# Side chains at the interface of a minibinder and a DUF2493 protein

The surface covered by this binder has two parts: a helix bearing both hydrophobic and charged side chains, and the neighbouring edge of a β-sheet, whose backbone is open to hydrogen bonding. It belongs to a DUF2493 domain-containing protein from Bacillales.

Target sequence: MPKVVVAGSRGFKDYKTLHDRLLANLKRFPKEEIEIVSGGARGADWLGEQFAKQYGLKLTVFPANWEEHGNSAGHMRNYDMAMYSDICFCFWDGKSRGTKGMIDLAVRTKMELHLYVV

Starting minibinder, 75 residues: NLSPAQIEELLAREFSKLLEEIVKLVNEMAEEFGPNFLIKRAFKGSPAEVVQQSKETVEELKQTKKEMKEAGLSQ

The two are predicted to dock like this:
């Protein structure tokens, strides 16, 4: 059951690019076996959620607990997603530190990383 | 002599540096040759394999930049 993180920069709004990349790389799996994993942020996270809704895919959201963890909440959420998931799509503006952190985690946890610098 | 965990940490740090270099090259190329360079790369395997894939990506980008400059495609 492939668990697929969709992450990236909060300013990323190009649904067509995200859609085409996810579709091309996930069509090898039966639709009912695909789970989209989101951090609940704006931008790429939200577009990944829309992709899941468009295709009726299972969607799991890992929100950051800013009240409990403050500035560490995003990294802790990303770590939980990485440990839960198998594949990571990152749509990165080349600047967002949070997205770079997710990319680094994907490599450290040996996820299949699909990186798009936009 | 480094432990396996220490080796993987060094490799993860090397990947992070290579990623910064990849981004720098992409931004330079977008600025010189026009917007919307999109890197389409899948990185899979051990940290050592991902580092090697990243090194290859850097060299491909450098070669592409050189070829585009020689072809007169600068804006």
């Amino acid at each position: 059951m492939p668990k697929v993180v969709v992450a990236g920069s909060r300013g990323f709004k190009d649904y067509k690019t995200l859609h085409d990349r996810l579709l091309a790389n996930l069509k090898r799996f039966p639709k009912e076996e695909i789970e989209i994993v989101s951090g609940g942020a704006r931008g790429a996270d939200w577009l990944g959620e829309q992709f899941a809704k468009q295709y009726g895919l299972k969607l799991t959201v890992f929100p950051a607990n800013w009240e409990e963890h403050g500035n560490s909440a995003g990294h802790m959420r990303n770590y939980d997603m990485a440990m839960y998931s198998d594949i990571c799509f990152c749509f990165w503006d080349g600047k967002s530190r949070g997205t770079k952190g997710m990319i680094d985690l994907a490599v450290r946890t040996k996820m299949e990383l699909h990186l798009y610098v936009v | 002599n480094l432990s396996p965990a220490q080796i993987e940490e060094l490799l993860a740090r090397e990947f992070s540096k290579l990623l910064e270099e990849i981004v720098k090259l992409v931004n330079e190329m977008a600025e010189e040759f026009g917007p919307n360079f999109l890197i389409k790369r899948a990185f899979k395997g051990s940290p050592a394999e991902v580092v090697q894939q990243s090194k290859e990506t850097v060299e491909e980008l450098k070669q592409t930049k050189k070829e585009m400059k020689e072809a007169g495609l600068s804006q």

The binder meets the target mainly through its first helix and the loop that follows. Each mutant is made from, and compared with, the working design, meaning the best design so far. All structures and outcomes here are model predictions, and none has been tested by experiment.

## 1. Ser16 to Trp and Arg41 to Met

Ser16, in the binder's first helix, hydrogen-bonds to target Lys100. Arg41, in the loop, shares a backbone hydrogen bond with target Leu115. As a result of these mutations, predicted affinity is essentially neither gained nor lost, and neither is kept.

Trp16 lies against target Trp92, Lys100 and Ile103 and hydrogen-bonds to Asp104. Met41 retains the backbone bond and touches target Leu115 and Val117. Contacts with target Arg108 and Lys110 are lost elsewhere, perhaps offsetting these additions.

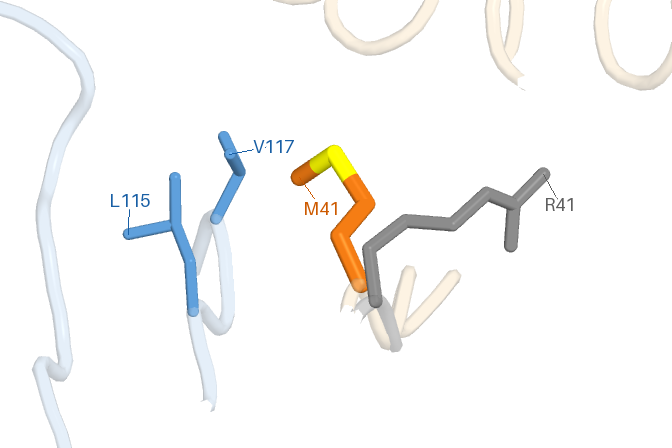
Arg41 to Met, with the old side chain in gray, the new one in orange, and target Leu115 and Val117 in blue. Each close-up shows one of several predicted models, with close polar atoms joined by dashes; the text counts only contacts that most of the models share.

## 2. Leu19 to Trp and Ile39 to Lys

Helix residue Leu19 rests on target Trp92 and Ile103, while loop residue Ile39 touches target Val117 and bonds to its backbone. After both mutations, the binder is predicted to show a large loss in affinity, so the pair is dropped.

No reliable binding arrangement emerges. Tryptophan may be too bulky, or lysine may put a charge against hydrophobic surface; this mutant cannot separate the two.

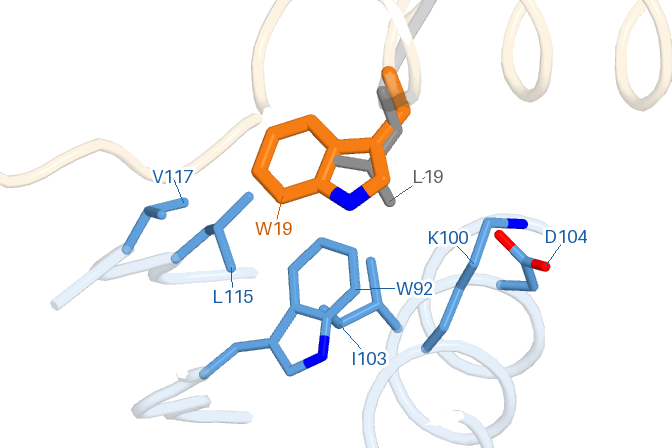
Leu19 to Trp, overlaid on the working design's pose, near target Trp92, Lys100, Ile103 and Leu115.

## 3. Phe37 to Arg and Leu38 to Tyr

In the binder's loop, Phe37 has no lasting contact with the target, and Leu38 touches target Val118. One would expect this mutant to bind about as tightly as the working design, which stays unchanged.

Neither new residue settles against the target, suggesting that the leucine contact contributes little at this stage.

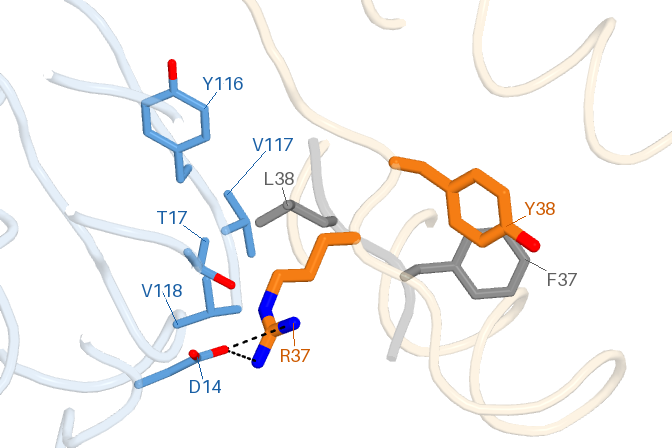
Phe37 to Arg and Leu38 to Tyr, with target Thr17, Tyr116 and Val118.

## 4. Ser16 to Asn and Val23 to Tyr

Along the first helix, Ser16 bonds to target Lys100, and Val23 sits against target Trp92 and Gly94. As a result of the two mutations, much predicted affinity is lost, and both are discarded.

The binder can no longer be placed with confidence. A tyrosine ring could overcrowd valine's space, although asparagine may also contribute.

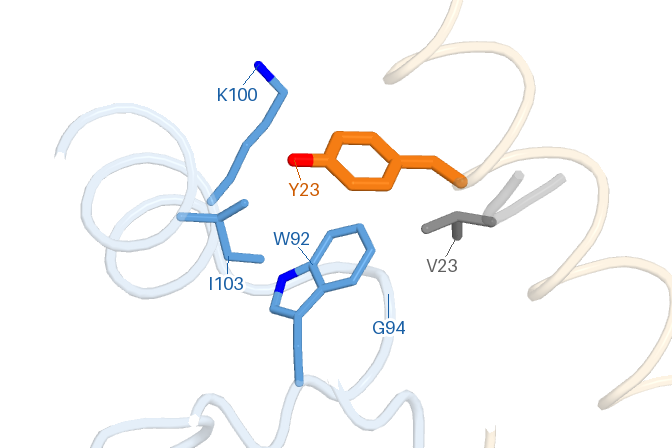
Val23 to Tyr, with target Trp92, Gly94, Lys100 and Ile103.

## 5. Lys40 to Asp

Loop residue Lys40 touches target Tyr116 and holds its positive charge close to target Arg21. After mutation to aspartate, the binder is predicted to show a large gain in affinity. This mutant becomes the working design.

Asp40 forms a salt bridge with target Arg21, and turning repulsion into attraction probably explains the gain. Elsewhere, binder Ser16 adds a hydrogen bond to target Asp104, while binder Lys44 loses its salt bridge to target Glu112.

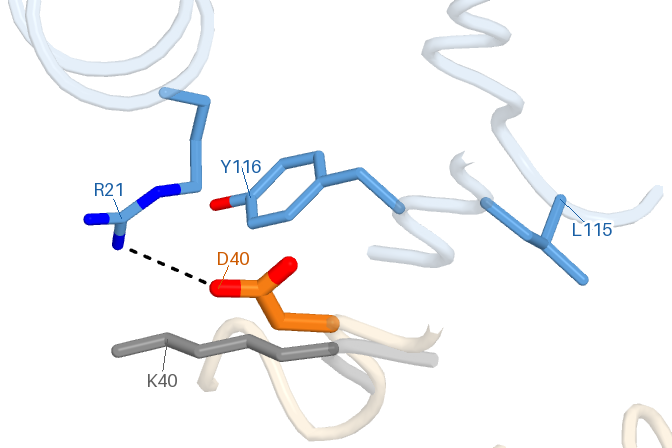
Lys40 to Asp, with target Arg21, Leu115 and Tyr116.

## 6. Asp40 to Glu

Binder Asp40 now pairs with target Arg21. One would expect the glutamate mutant to bind roughly as tightly, so aspartate stays.

Glu40 preserves the salt bridge and reaches target Tyr116. Negative charge appears to matter more here than side-chain length.

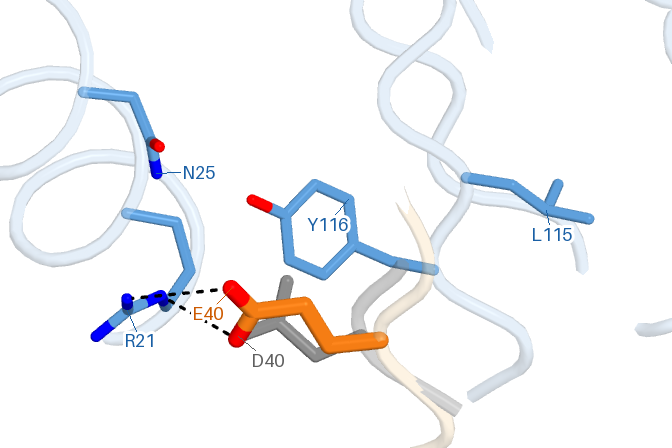
Asp40 to Glu, with target Arg21, Asn25, Leu115 and Tyr116.

## 7. Glu9 to Gln and Ile39 to Pro

Helix residue Glu9 forms a salt bridge with target Arg108. Loop residue Ile39 touches target Leu115 and Val117, bonding to the latter's backbone. As a result of these mutations, predicted affinity is gained, and both carry forward.

Gln9 has no persistent partner here, and Pro39 only grazes the target. Elsewhere some contacts vanish and others form, including binder Val23 with target Val117 and binder Pro47 with target Val107. The contacts offer no clear explanation. Proline may stiffen the loop in a useful shape, but neither mutation can be credited alone.

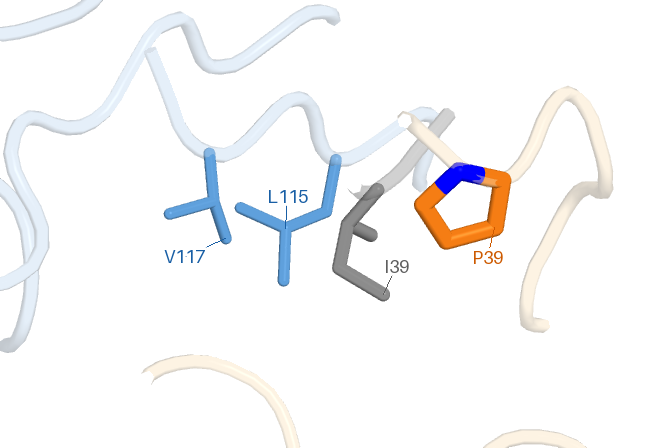
Ile39 to Pro, with target Leu115 and Val117.

## 8. Ala42 to Glu

Loop residue Ala42 lies against Glu112 and His114 on the target's strand. After mutation to glutamate, the binder is expected to lose a great deal of affinity. Alanine is retained.

The prediction yields no dependable complex. A longer, negative side chain beside target Glu112 plausibly brings both crowding and repulsion.

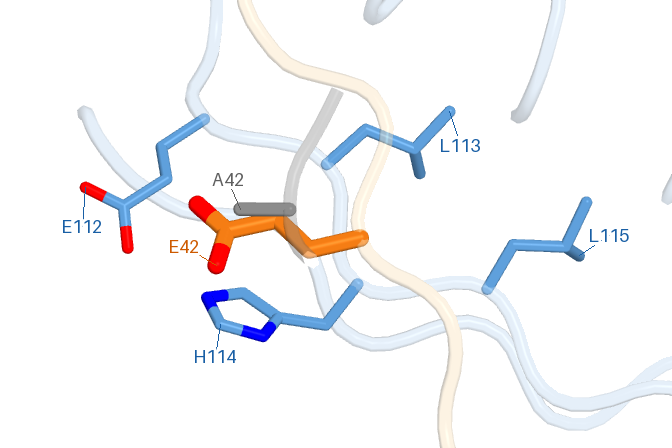
Ala42 to Glu, overlaid on the working design's pose, with target Glu112 through Leu115.

## 9. Ala42 to Val and Phe43 to Leu

Binder Ala42 touches target Glu112 and His114, and its neighbour Phe43 rests on target Leu113, sharing a backbone hydrogen bond with it. One would expect this mutant to bind more weakly than the working design, and it is set aside.

Both replacements keep those contacts, although binder Pro47 leaves target Val107. Valine may be too broad, or leucine may fill the space less well than an aromatic ring.

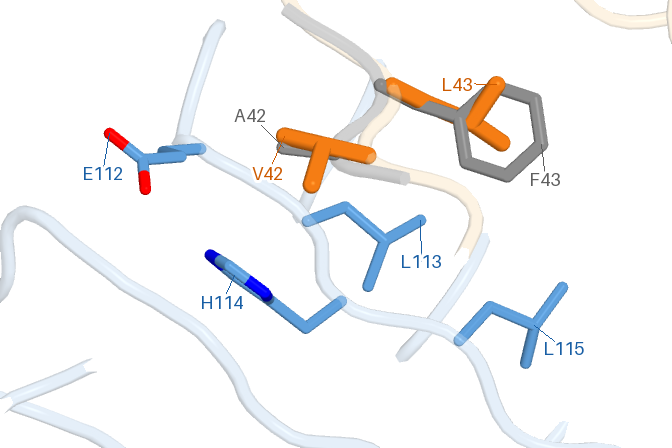
Ala42 to Val and Phe43 to Leu, with target Glu112 through Leu115.

## 10. Gly45 to Ser

Gly45, late in the binder's loop, only brushes target Val107 and Lys110. As a result of mutation to serine, predicted affinity falls sharply, so glycine stays.

Serine makes the same faint contacts, which leaves the loss unexplained. Glycine can adopt backbone angles unfavorable to other residues, and the loop may depend on that freedom.

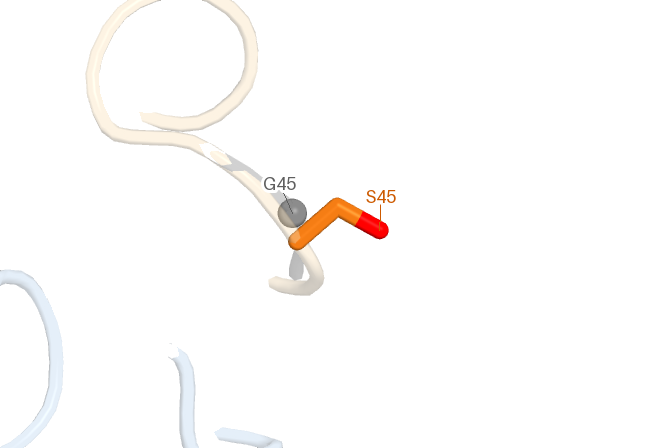
Gly45 to Ser, with no target residue near enough to be drawn.

## 11. Val23 to Met

Helix residue Val23 now nestles against target Trp92, Gly94 and Val117. After mutation to methionine, the binder shows a large loss in computed affinity. Valine remains.

Met23 touches the same residues, but the binder shifts, separating its Val26 from target Val117 and its Leu38 from target Tyr116. The site probably lacks room for a longer side chain, consistent with the tyrosine in mutant 4.

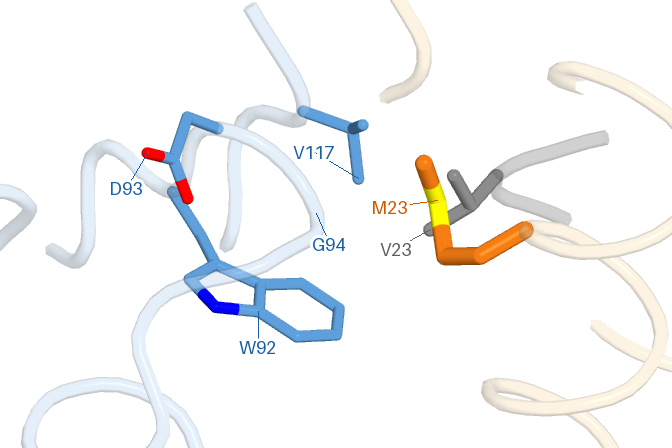
Val23 to Met, with target Trp92, Asp93, Gly94 and Val117.

## 12. Leu19 to Phe

In the working design, helix residue Leu19 leans on target Lys100. One would expect the phenylalanine mutant to bind far more weakly, and it is not kept.

Phe19 reaches target Trp92, Ile103 and Leu115, while binder Leu38 and Pro47 lose contact with target Tyr116 and Val107, respectively. The ring may disturb the wider fit, as tryptophan may in mutant 2.

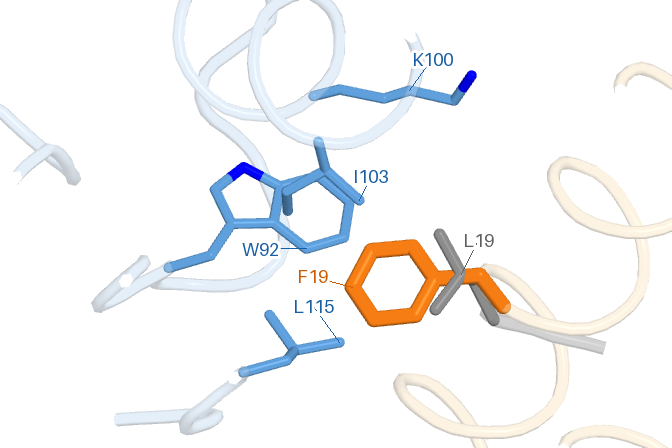
Leu19 to Phe, with target Trp92, Lys100, Ile103 and Leu115.

## 13. Gly45 to Gln

Loop residue Gly45 makes only glancing contact with target Val107 and Lys110. As a result of mutation to glutamine, much of the modelled affinity is lost. The working design is unchanged.

No convincing bound position is found. Since both small serine and longer glutamine fare poorly, the likely problem is having a side chain here at all.

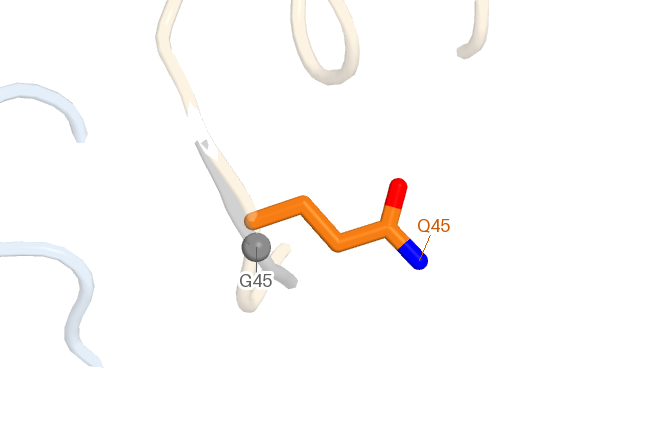
Gly45 to Gln, with no target residue within drawing distance.

## 14. Phe15 to Lys

Phe15, in the binder's first helix, covers Ile103 and Val107 on the target's helix. After mutation to lysine, the binder is predicted to show a steep loss in affinity, so phenylalanine stays.

The mutant's placement is too uncertain for contacts to be read. Lysine presumably removes a broad hydrophobic contact and introduces a charge that is costly to bury.

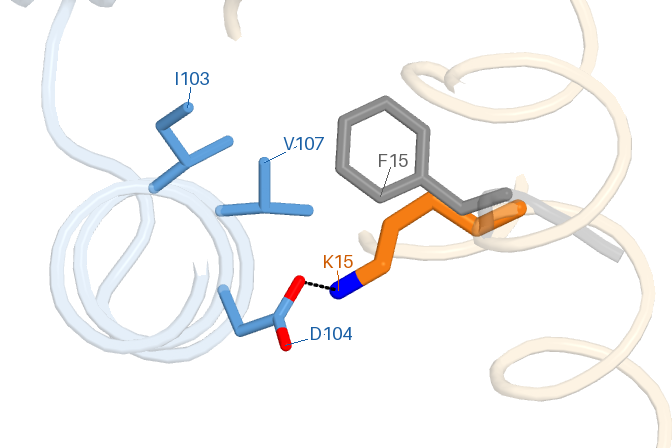
Phe15 to Lys, with target Ile103, Asp104 and Val107.

## 15. Phe43 to Val

Loop residue Phe43 meets target Leu113 through both packing and a backbone hydrogen bond. One would expect the valine mutant to bind more weakly, and it is dropped.

Val43 keeps both interactions, but binder Pro47 again leaves target Val107. Together with mutant 9, this suggests that the ring supports nearby packing better than smaller aliphatic groups do.

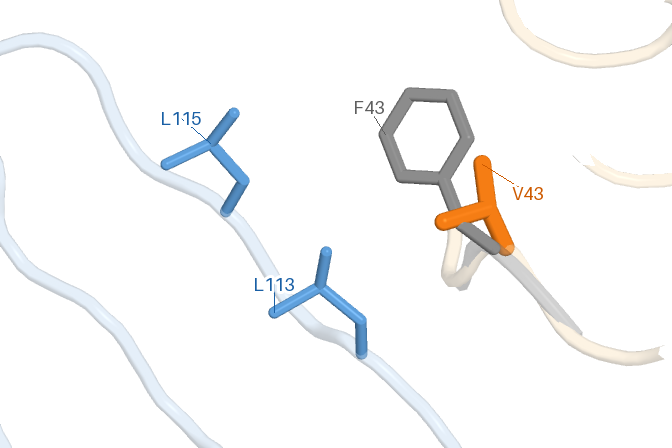
Phe43 to Val, with target Leu113 and Leu115.

## 16. Ala12 to Met

Helix residue Ala12 has no consistent target contact in the working design. As a result of mutation to methionine, predicted affinity is gained, and Met12 carries forward.

The new side chain lies across target Asp104, Val107 and Arg108. Long and flexible, it probably fills a gap, covering the valine and the nonpolar portions of its charged neighbours.

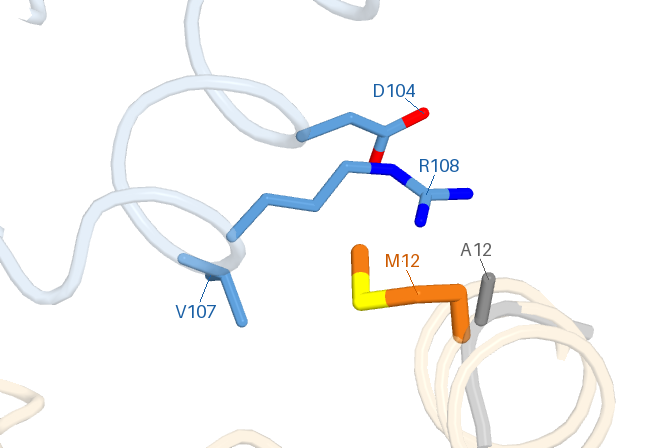
Ala12 to Met, with target Asp104, Val107 and Arg108.

## 17. Gln9 to Asp

Gln9, early in the binder's first helix, lacks a stable target partner. After mutation to aspartate, the binder is predicted to show approximate parity in affinity with the working design. Glutamine stays.

Asp9 forms a salt bridge with target Arg108. The attraction may only just repay the cost of displacing water, and unlike mutant 5, this one removes no repulsion.

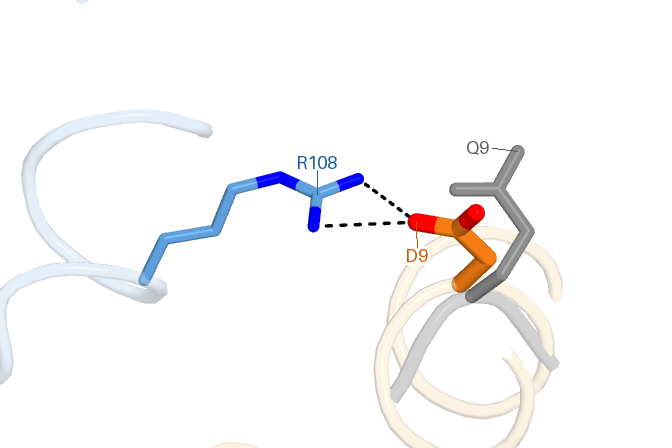
Gln9 to Asp, with target Arg108.

## 18. Ala30 to Arg

Ala30, late in the binder's first helix, makes no sustained contact with the target. One would expect the arginine mutant to bind more tightly, and it becomes the working design.

Arg30 merely skims target Val117 and Val118, while binder Asp40 gains contact with target Tyr116. These small changes do not clearly explain the gain. Attraction to the carboxylate ending the modelled target chain is one possibility.

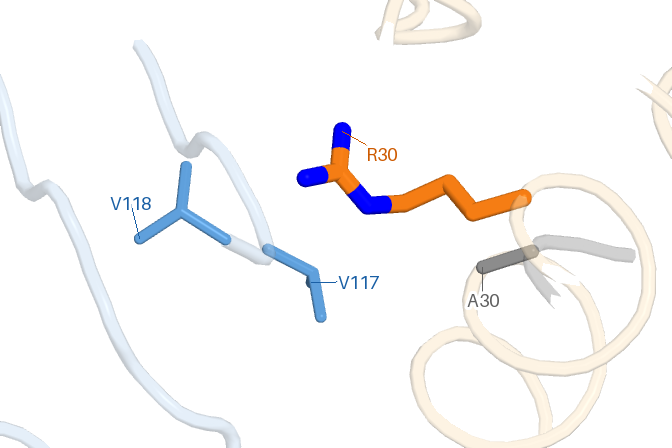
Ala30 to Arg, with target Val117 and Val118.

## The resulting design

The best design overall: NLSPAQIEQLLMREFSKLLEEIVKLVNEMREEFGPNFLPDRAFKGSPAEVVQQSKETVEELKQTKKEMKEAGLSQ

It carries Glu9 to Gln, Ala12 to Met, Ala30 to Arg, Ile39 to Pro and Lys40 to Asp. Its interface is modelled with confidence, and it is predicted to bind far more tightly than the start.

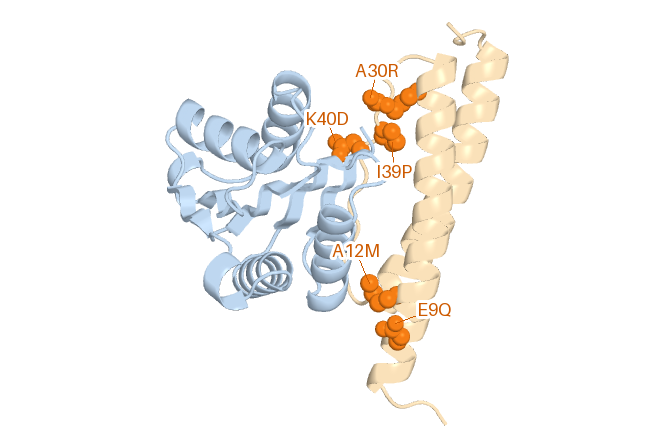
The final complex, with the target in pale blue, the binder in pale orange, and side chains that differ from the start as orange spheres.

## What this target wants from a binder

Along the binder's first helix, the predictions favor hydrophobic side chains matched to the available space. Met12 and Phe15 cover the target helix around Val107, while Leu19 and Val23 fit beside target Trp92. Extra length helps at position 12, whereas larger residues at 19 and 23, and lysine at 15, are best avoided.

In the binder's loop, the predictions favor Asp or Glu at position 40, opposite target Arg21, over a positive charge. They also favor a small Ala42 beside target Glu112, an aromatic Phe43 bonded through its backbone to target Leu113, and glycine at 45. Glutamate at 42 and either replacement tried at 45 carry large predicted penalties.

Binder Arg30 is favored for less certain reasons, and Gln9 and Pro39 only as a pair. Added contacts alone are a poor guide: the predictions favor relieving charge repulsion and filling gaps while preserving the snug hydrophobic fit and the loop's glycine.